# Editing a minibinder against a Salinibacter DUF6884 protein

The target was a DUF6884 domain-containing protein from Salinibacter sp. 10B.

Target sequence: MTKRVALVSCVKSKQLRSARAADLYTSPLFLGFRAYAEAVADEWFILSAKHGLLAPGDVVAPYETTLNKAGVAERRRWAERVQEQLLEVLTPGSDVVILAGQRYREHLVPFLRELGHSVAIPLEGLQMGQQLQWLNAWREGSILHN

Starting binder: MDKEKMKSIYERAKNDPEFGKMMFSQPDDSLDEEGEEINYSDEMLDLMDDFLEFYYYEYVLPQ

Predicted structure:
């Protein structure tokens, strides 16, 4: 059986105190990402600009670090750290779903595919409002249909 | 959050495609017309976050 893994980007809005990584982020977009990941994947992880790859249960302090302001070299170094962390947690031939923007995934997608994983990016090409609508519609459809 | 300000932004976004594209942009995917990365100020990022939260609770969730 092929293992399904979701990778979810962090967002700006965060709790004021340390929390489990899954509970640290407060935005509607992250809540939608989490709900989707928990429903469709066997495991999920957070792509943290500060920490790299976080398991949902890792306890972390709130932080302000973002890749949205990082230069190309910094984003590459971050991605290389995440690649090393992914090698430690992924089983061969996994199905990977990424809920993250281009600056977070740009060096992860080719790496994962070269290793033999499948990669899907369900929200690719959608603006933020469209992503919220898609996640809300998916959640409503999931509740009403098995 | 100032709901009157956010409603004004929403109405402008509906009537001005370029403004709407900006307010709904995902910052980590944002490119200008020439394909160059757009880096928004902290003030603009905060406004975009507030607007997206307003949009979600006023127009997405009630549906």
């Amino acid at each position: 059986m092929t293992k399904r893994v979701a990778l979810v980007s962090c967002v700006k809005s965060k709790q004021l105190r340390s929390a489990r990584a899954a509970d640290l982020y407060t935005s509607p977009l992250f809540l939608g990402f989490r709900a989707y990941a928990e429903a469709v994947a066997d495991e999920w992880f957070i792509l943290s600009a500060k920490h790299g790859l976080l398991a949902p249960g890792d306890v972390v302090a709130p932080y302000e670090t973002t890749l949205n302001k990082a230069g190309v070299a910094e984003r590459r170094r971050w991605a290389e750290r995440v690649q090393e962390q992914l090698l430690e947690v992924l089983t061969p031939g996994s199905d990977v779903v990424i809920l993250a923007g281009q600056r977070y995934r740009e060096h992860l997608v080719p790496f994962l595919r070269e290793l033999g994983h499948s990669v899907a990016i369900p929200l690719e090409g959608l603006q933020m409002g469209q992503q919220l609508q898609w996640l809300n519609a998916w959640r409503e459809g999931s509740i009403l249909h098995n | 959050m100032d709901k009157e300000k956010m409603k004004s932004i929403y109405e402008r976004a509906k009537n001005d495609p370029e403004f709407g594209k900006m307010m709904f942009s995902q910052p980590d995917d944002s490119l200008d017309e020439e394909g160059e990365e757009i880096n928004y100020s902290d003030e603009m990022l905060d406004l975009m976050d507030d607007f997206l939260e307003f949009y979600y609770y006023e127009y997405v969730l009630p549906q």

All structures and outcomes described here were computed, and none was measured in an experiment.

## Round 1: Asp28Ser, Glu37Pro, Asp42Asn

Binder loop residue Asp28 made backbone hydrogen bonds with target Asn68, Gln102 and Arg103, while binder Glu37 and Asp42 formed salt bridges with target Arg75 and Lys69, respectively. The variant scored far below the starting design and could not be placed reliably on the target. Removing three negative charges near basic residues probably contributed.

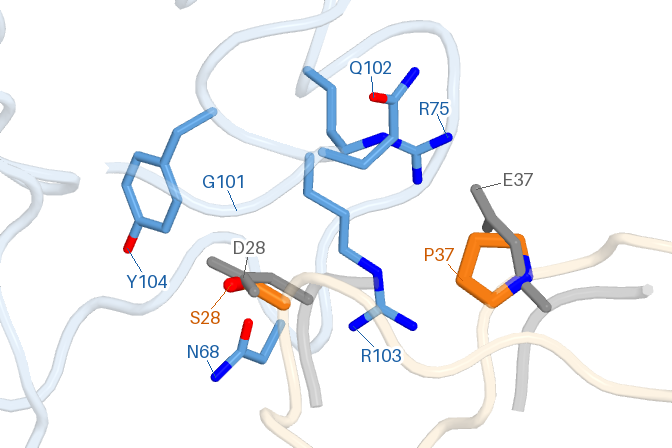
Asp28Ser and Glu37Pro near target Asn68, Arg75 and Arg103, with old side chains gray, new ones orange and target residues blue. Dashes in these pictures mark polar contacts in a single prediction; the text goes by what most predictions agree on, which may be fewer bonds.

## Round 2: Ile38Thr, Asp42Pro, Val60Ser

The backbone of binder loop residue Ile38 hydrogen-bonded to target Arg103. In binder helix 3, Asp42 paired with target Lys69, and Val60 rested against target Leu132, Gln133 and Asn136. Predicted binding was far weaker, with no dependable binding mode. Proline may have disrupted the helix, and serine offers little nonpolar surface, but neither edit was isolated.

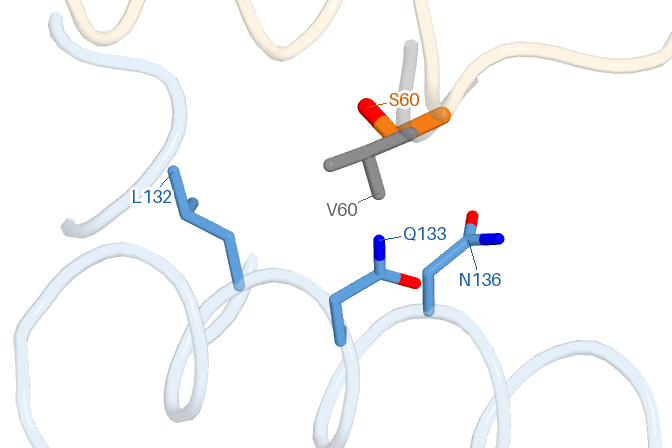
Val60Ser, overlaid on the earlier pose, beside target Leu132, Gln133 and Asn136.

## Round 3: Gln26Trp, Asp28Thr, Glu53His

In the binder, loop residue Gln26 touched target Met128 and hydrogen-bonded to target Gln131, Asp28 lay along target Gly101 to Tyr104, and Glu53 grazed target Pro28. This combination was far inferior by the score, and its placement was uncertain. Bulky tryptophan or branched threonine may have distorted the closely fitted loop.

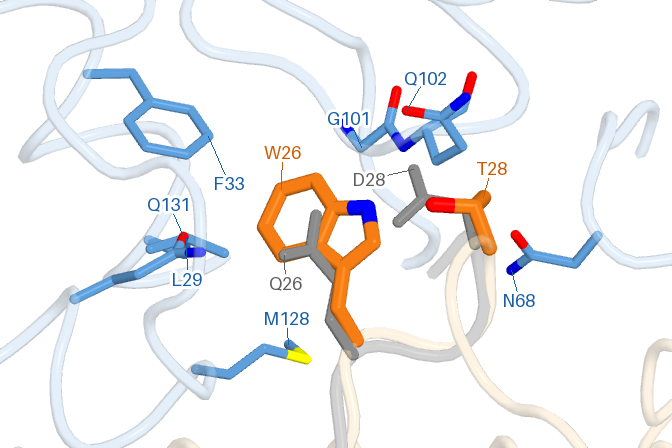
Asp28Thr and Gln26Trp with target Asn68, Gln102, Met128 and Gln131.

## Round 4: Phe24Ile, Leu52Phe, Tyr57Asp

Phe24, in binder helix 2, lay against target Gln127 and Gly129 and shared a backbone hydrogen bond with target Met128. In binder helix 3, Leu52 contacted target Met128 and Leu132, and Tyr57 met target Pro28. The predicted effect was strongly negative, leaving no credible complex. Two edits preserved hydrophobicity but changed shape, so poor fit is one possible cause and the new charge another.

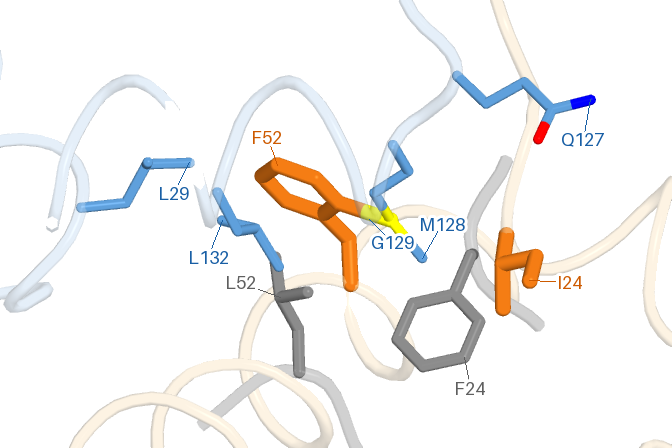
Leu52Phe and Phe24Ile around target Gln127, Met128, Gly129 and Leu132.

## Round 5: Tyr55Phe

Tyr55, in binder helix 3, sat against target Gly129 and hydrogen-bonded to target Gln133. The edit scored far below the running best, and the binder had no reliable position. Only the hydroxyl was removed, which suggests that it helped locate the helix in this design.

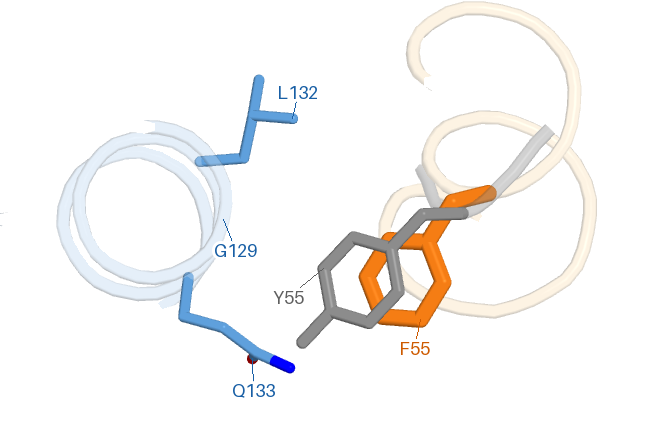
Tyr55Phe, overlaid on the earlier pose, with target Gly129, Leu132 and Gln133.

## Round 6: Tyr55Lys

The same binder tyrosine, contacting target Gly129 and Gln133, became lysine. Predicted binding was much weaker, and the docking was again uncertain. Lysine can donate hydrogen bonds but has no flat ring to lay over a glycine, so both parts of tyrosine may have mattered.

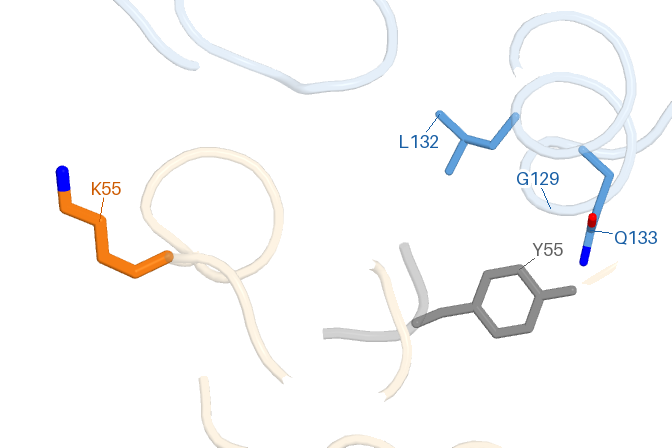
Tyr55Lys, overlaid on the earlier pose, with target Gly129, Leu132 and Gln133.

## Round 7: Ser25Ala, Asp28Tyr, Glu37Trp

Binder Ser25 only brushed target Met128, binder Asp28 paired with the backbone of target Gln102 and Arg103, and binder Glu37 bridged to target Arg75. The variant was inferior by the score.

The new Tyr28 touched target Asn68 and kept a backbone hydrogen bond to target Arg103, while the new Trp37 leaned on target Gln102 and Arg103. Aromatic packing apparently did not repay the lost salt bridge and hydrogen bonding.

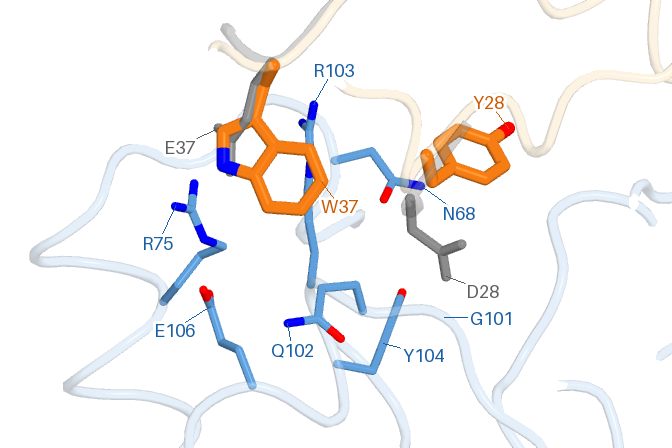
Asp28Tyr and Glu37Trp with target Asn68, Arg75, Gln102 and Arg103.

## Round 8: Lys21Leu, Glu53Arg, Tyr56Phe

Binder Lys21 and Glu53 made glancing contact with target Gln127 and Pro28, respectively, and binder Tyr56 nestled against target Pro28 and Leu132. The predicted effect was large and negative, with no trustworthy arrangement of the chains. The charge reversal or the missing hydroxyl could be responsible, but the contacts do not settle it.

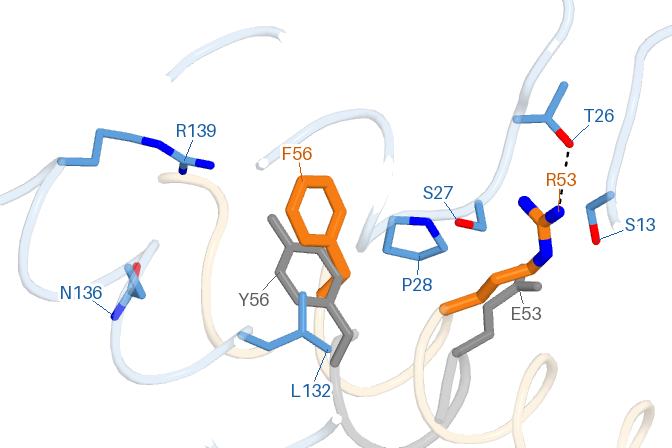
Tyr56Phe and Glu53Arg near target Pro28, Leu132, Asn136 and Arg139.

## Round 9: Pro27Gln

Binder loop residue Pro27 lightly touched target Asn68, Arg103 and Met128. The edit scored below the running best. Glutamine only skimmed target Asn68 and Met128, so it may have sacrificed proline's rigidity without adding a useful contact.

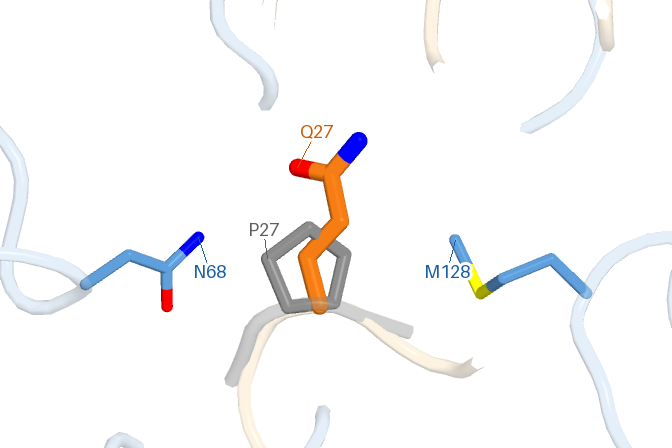
Pro27Gln with target Asn68 and Met128.

## Round 10: Pro27Asp

The same binder proline, at the fringe of target Asn68, Arg103 and Met128, became aspartate. Predicted binding was far weaker, and no convincing placement emerged. In the starting sequence, the loop may have depended on proline's restricted backbone.

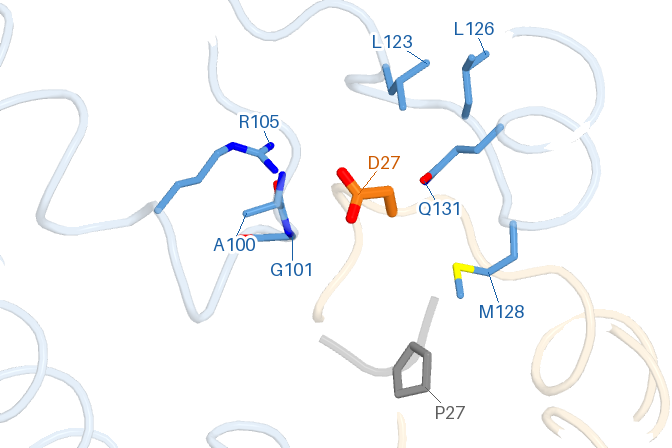
Pro27Asp, overlaid on the earlier pose, near target Gly101, Arg105 and Met128.

## Round 11: Ser25Ala, Asn39Glu, Leu52Glu

In the binder, Ser25 grazed target Met128, loop residue Asn39 hydrogen-bonded to target Arg103, and Leu52 lay against target Met128 and Leu132. The variant was far superior by the score and became the running best, carrying all three edits forward.

Binder Glu52 hydrogen-bonded to target Ser27 and the backbone of target Leu29 while contacting target Pro28 and Met128. Binder Ala25 stayed peripheral, Glu39 had no steady partner, and Pro27 gained a backbone hydrogen bond to target Arg103. Glu52, combining polar anchoring with packing, is the likeliest contributor, although it was not tested alone.

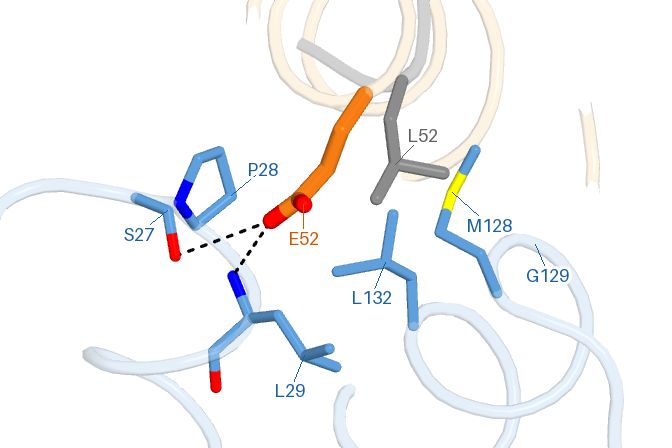
Leu52Glu with target Ser27, Pro28, Leu29 and Met128.

## Round 12: Pro27Asp

In the new running best, binder Pro27 touched target Asn68 and hydrogen-bonded through its backbone to target Arg103. This time aspartate left the score essentially unchanged, and it was not kept.

It formed a salt bridge with target Arg105 and hydrogen bonds to the backbone of target Gln102, Gly125 and Leu126, but binder Phe24 and Gln26 lost their packing against target Met128. Gains and losses may have cancelled. The contrast with round 10 shows that an edit's effect can depend on the surrounding sequence.

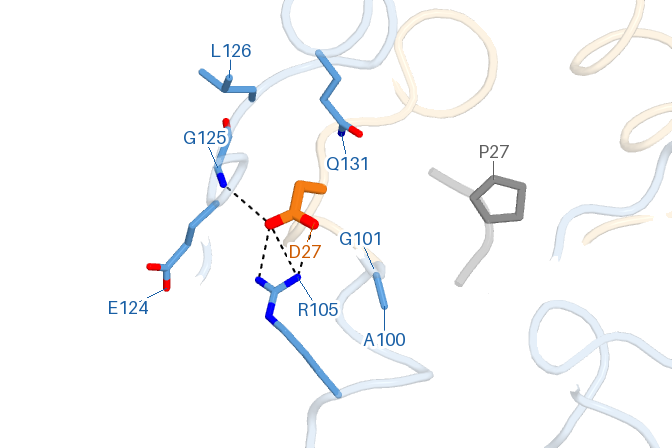
Pro27Asp near target Arg105, Gly125 and Leu126, with the old binder overlaid on the new pose.

## Round 13: Gln26Thr

Binder Gln26 contacted target Met128 and Gln131, hydrogen-bonding to the latter. Predicted binding was stronger, and the edit joined the running best.

Threonine rested on target Gln127 and Met128, giving up target Gln131. Binder Asp28 now reached target Asn68 with its side chain instead of its backbone, and lost a hydrogen bond to target Gly101. A compact residue probably let the loop settle more comfortably.

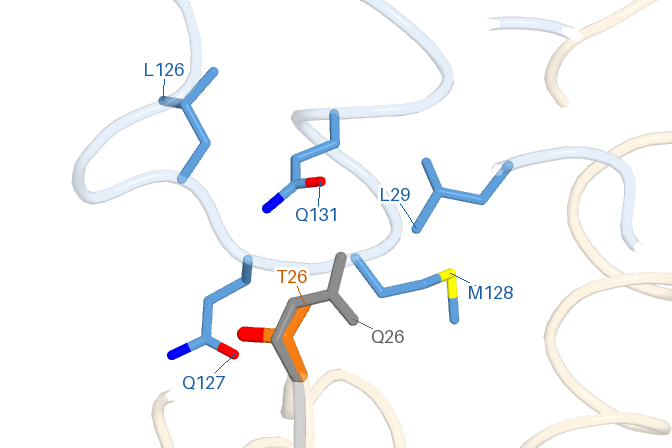
Gln26Thr with target Gln127, Met128 and Gln131.

## Round 14: Ser30Leu, Glu52Leu, Val60Ile

The backbone of binder Ser30 hydrogen-bonded to target Arg103, binder Glu52 held target Ser27 and Leu29, and binder Val60 met target Leu132, Gln133 and Asn136. The variant scored far below the running best and lacked a reliable orientation. That fits a role for glutamate's hydrogen bonds, though the other edits may share responsibility.

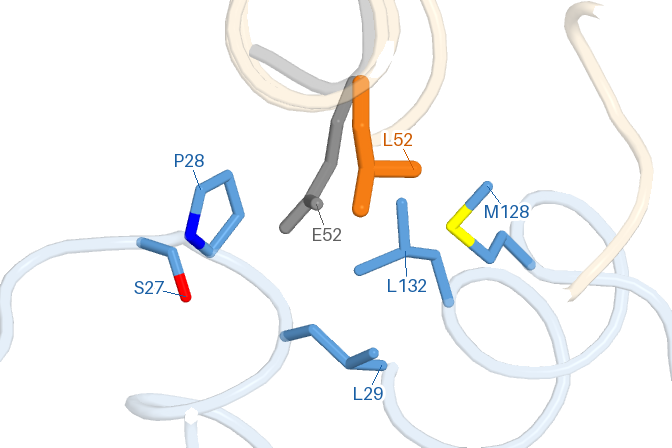
Glu52Leu with target Ser27, Pro28, Leu29 and Met128.

## Round 15: Tyr55Glu

Binder Tyr55 still covered target Gly129, though it no longer hydrogen-bonded to target Gln133. The predicted effect was strongly negative, and the complex was poorly defined. As with lysine, a flexible charged chain probably could not replace the ring's packing.

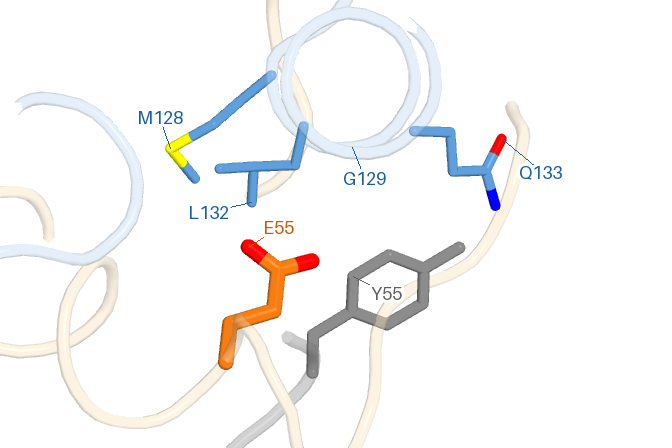
Tyr55Glu with target Met128, Gly129, Leu132 and Gln133.

## Round 16: Thr26Tyr

Binder Thr26 sat against target Gln127 and Met128. Tyrosine was far inferior by the score.

It hardly reached target Met128. Binder Pro27 gained contact with target Leu29, Met128 and Gln131 but lost its hydrogen bond to target Arg103, and binder Asp28 lost its bond to target Asn68. The large ring seems to have displaced the loop.

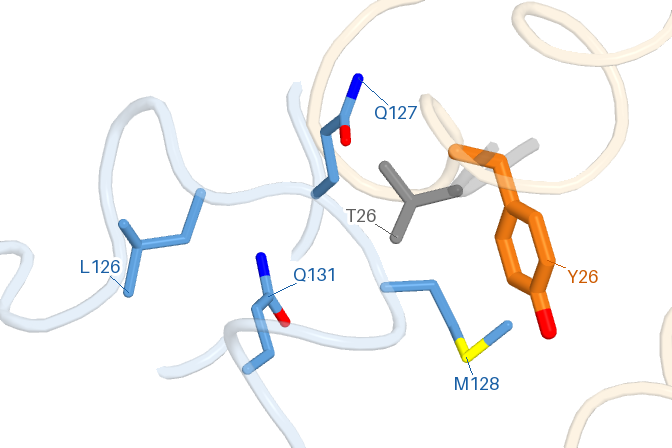
Thr26Tyr with target Leu126, Gln127, Met128 and Gln131.

## Round 17: Ile38Val, Leu45Ile, Val60Phe

In the binder, Ile38 made a backbone hydrogen bond to target Arg103, Leu45 touched target Lys12, and Val60 fitted against target Leu132, Gln133 and Asn136. Predicted binding was much weaker, with no dependable placement. Phenylalanine may have been too large, but serine and isoleucine here also appeared in losing combinations, so valine's particular shape may matter. None of these edits was isolated.

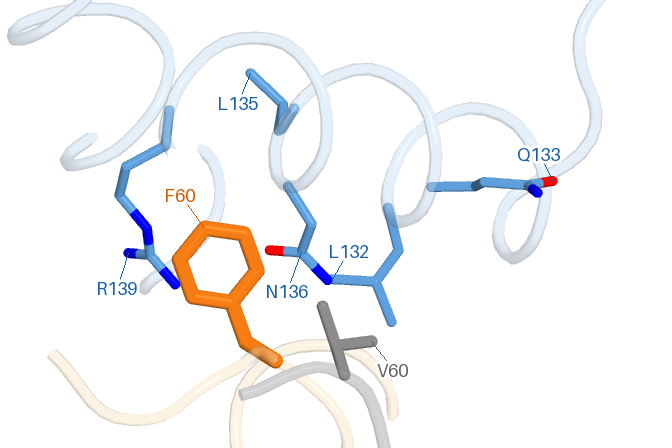
Val60Phe with target Leu132, Gln133 and Asn136.

## What the predictions favor

The best design came from round 13, carried Ser25Ala, Gln26Thr, Asn39Glu and Leu52Glu, and scored far above the start with a confidently modelled interface.

Final binder: MDKEKMKSIYERAKNDPEFGKMMFATPDDSLDEEGEEIEYSDEMLDLMDDFEEFYYYEYVLPQ

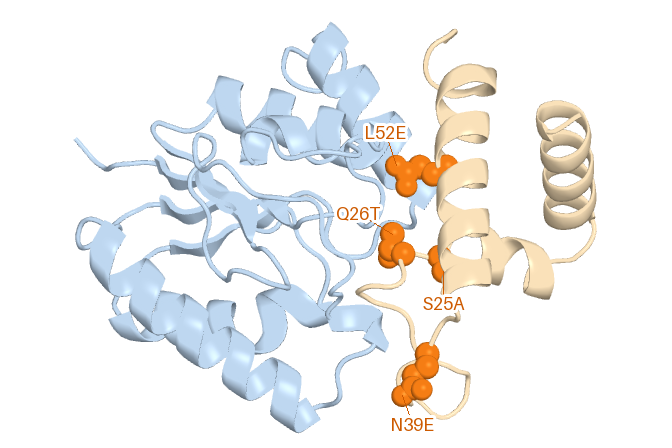
The final complex, with the target pale blue, the binder pale orange and side chains that differ from the start as orange spheres.

The predictions favor a binder loop that hydrogen-bonds closely along target Gln102 and Arg103, with compact Thr26, rigid Pro27 and acidic Asp28, preceded by aromatic Phe24 against target Met128. They also favor acidic partners for the target's basic residues: binder Asp29, Glu37, Asp42 and Asp46 paired with target Arg105, Arg75, Lys69 and Lys12, respectively.

On binder helix 3, they favor a hydrogen-bond acceptor, Glu52, facing target Ser27 and Leu29, and tyrosine at 55 over target Gly129. Aromatic Tyr56 and small, nonpolar Val60 completed the binder's packing around target Leu132.

Single edits argue against a large ring at binder position 26 and against replacing Tyr55, and neither replacement for Pro27 helped. Combined edits suggest, less firmly, that a binder should avoid losing its interface acids, placing proline in helix 3 or resizing Val60.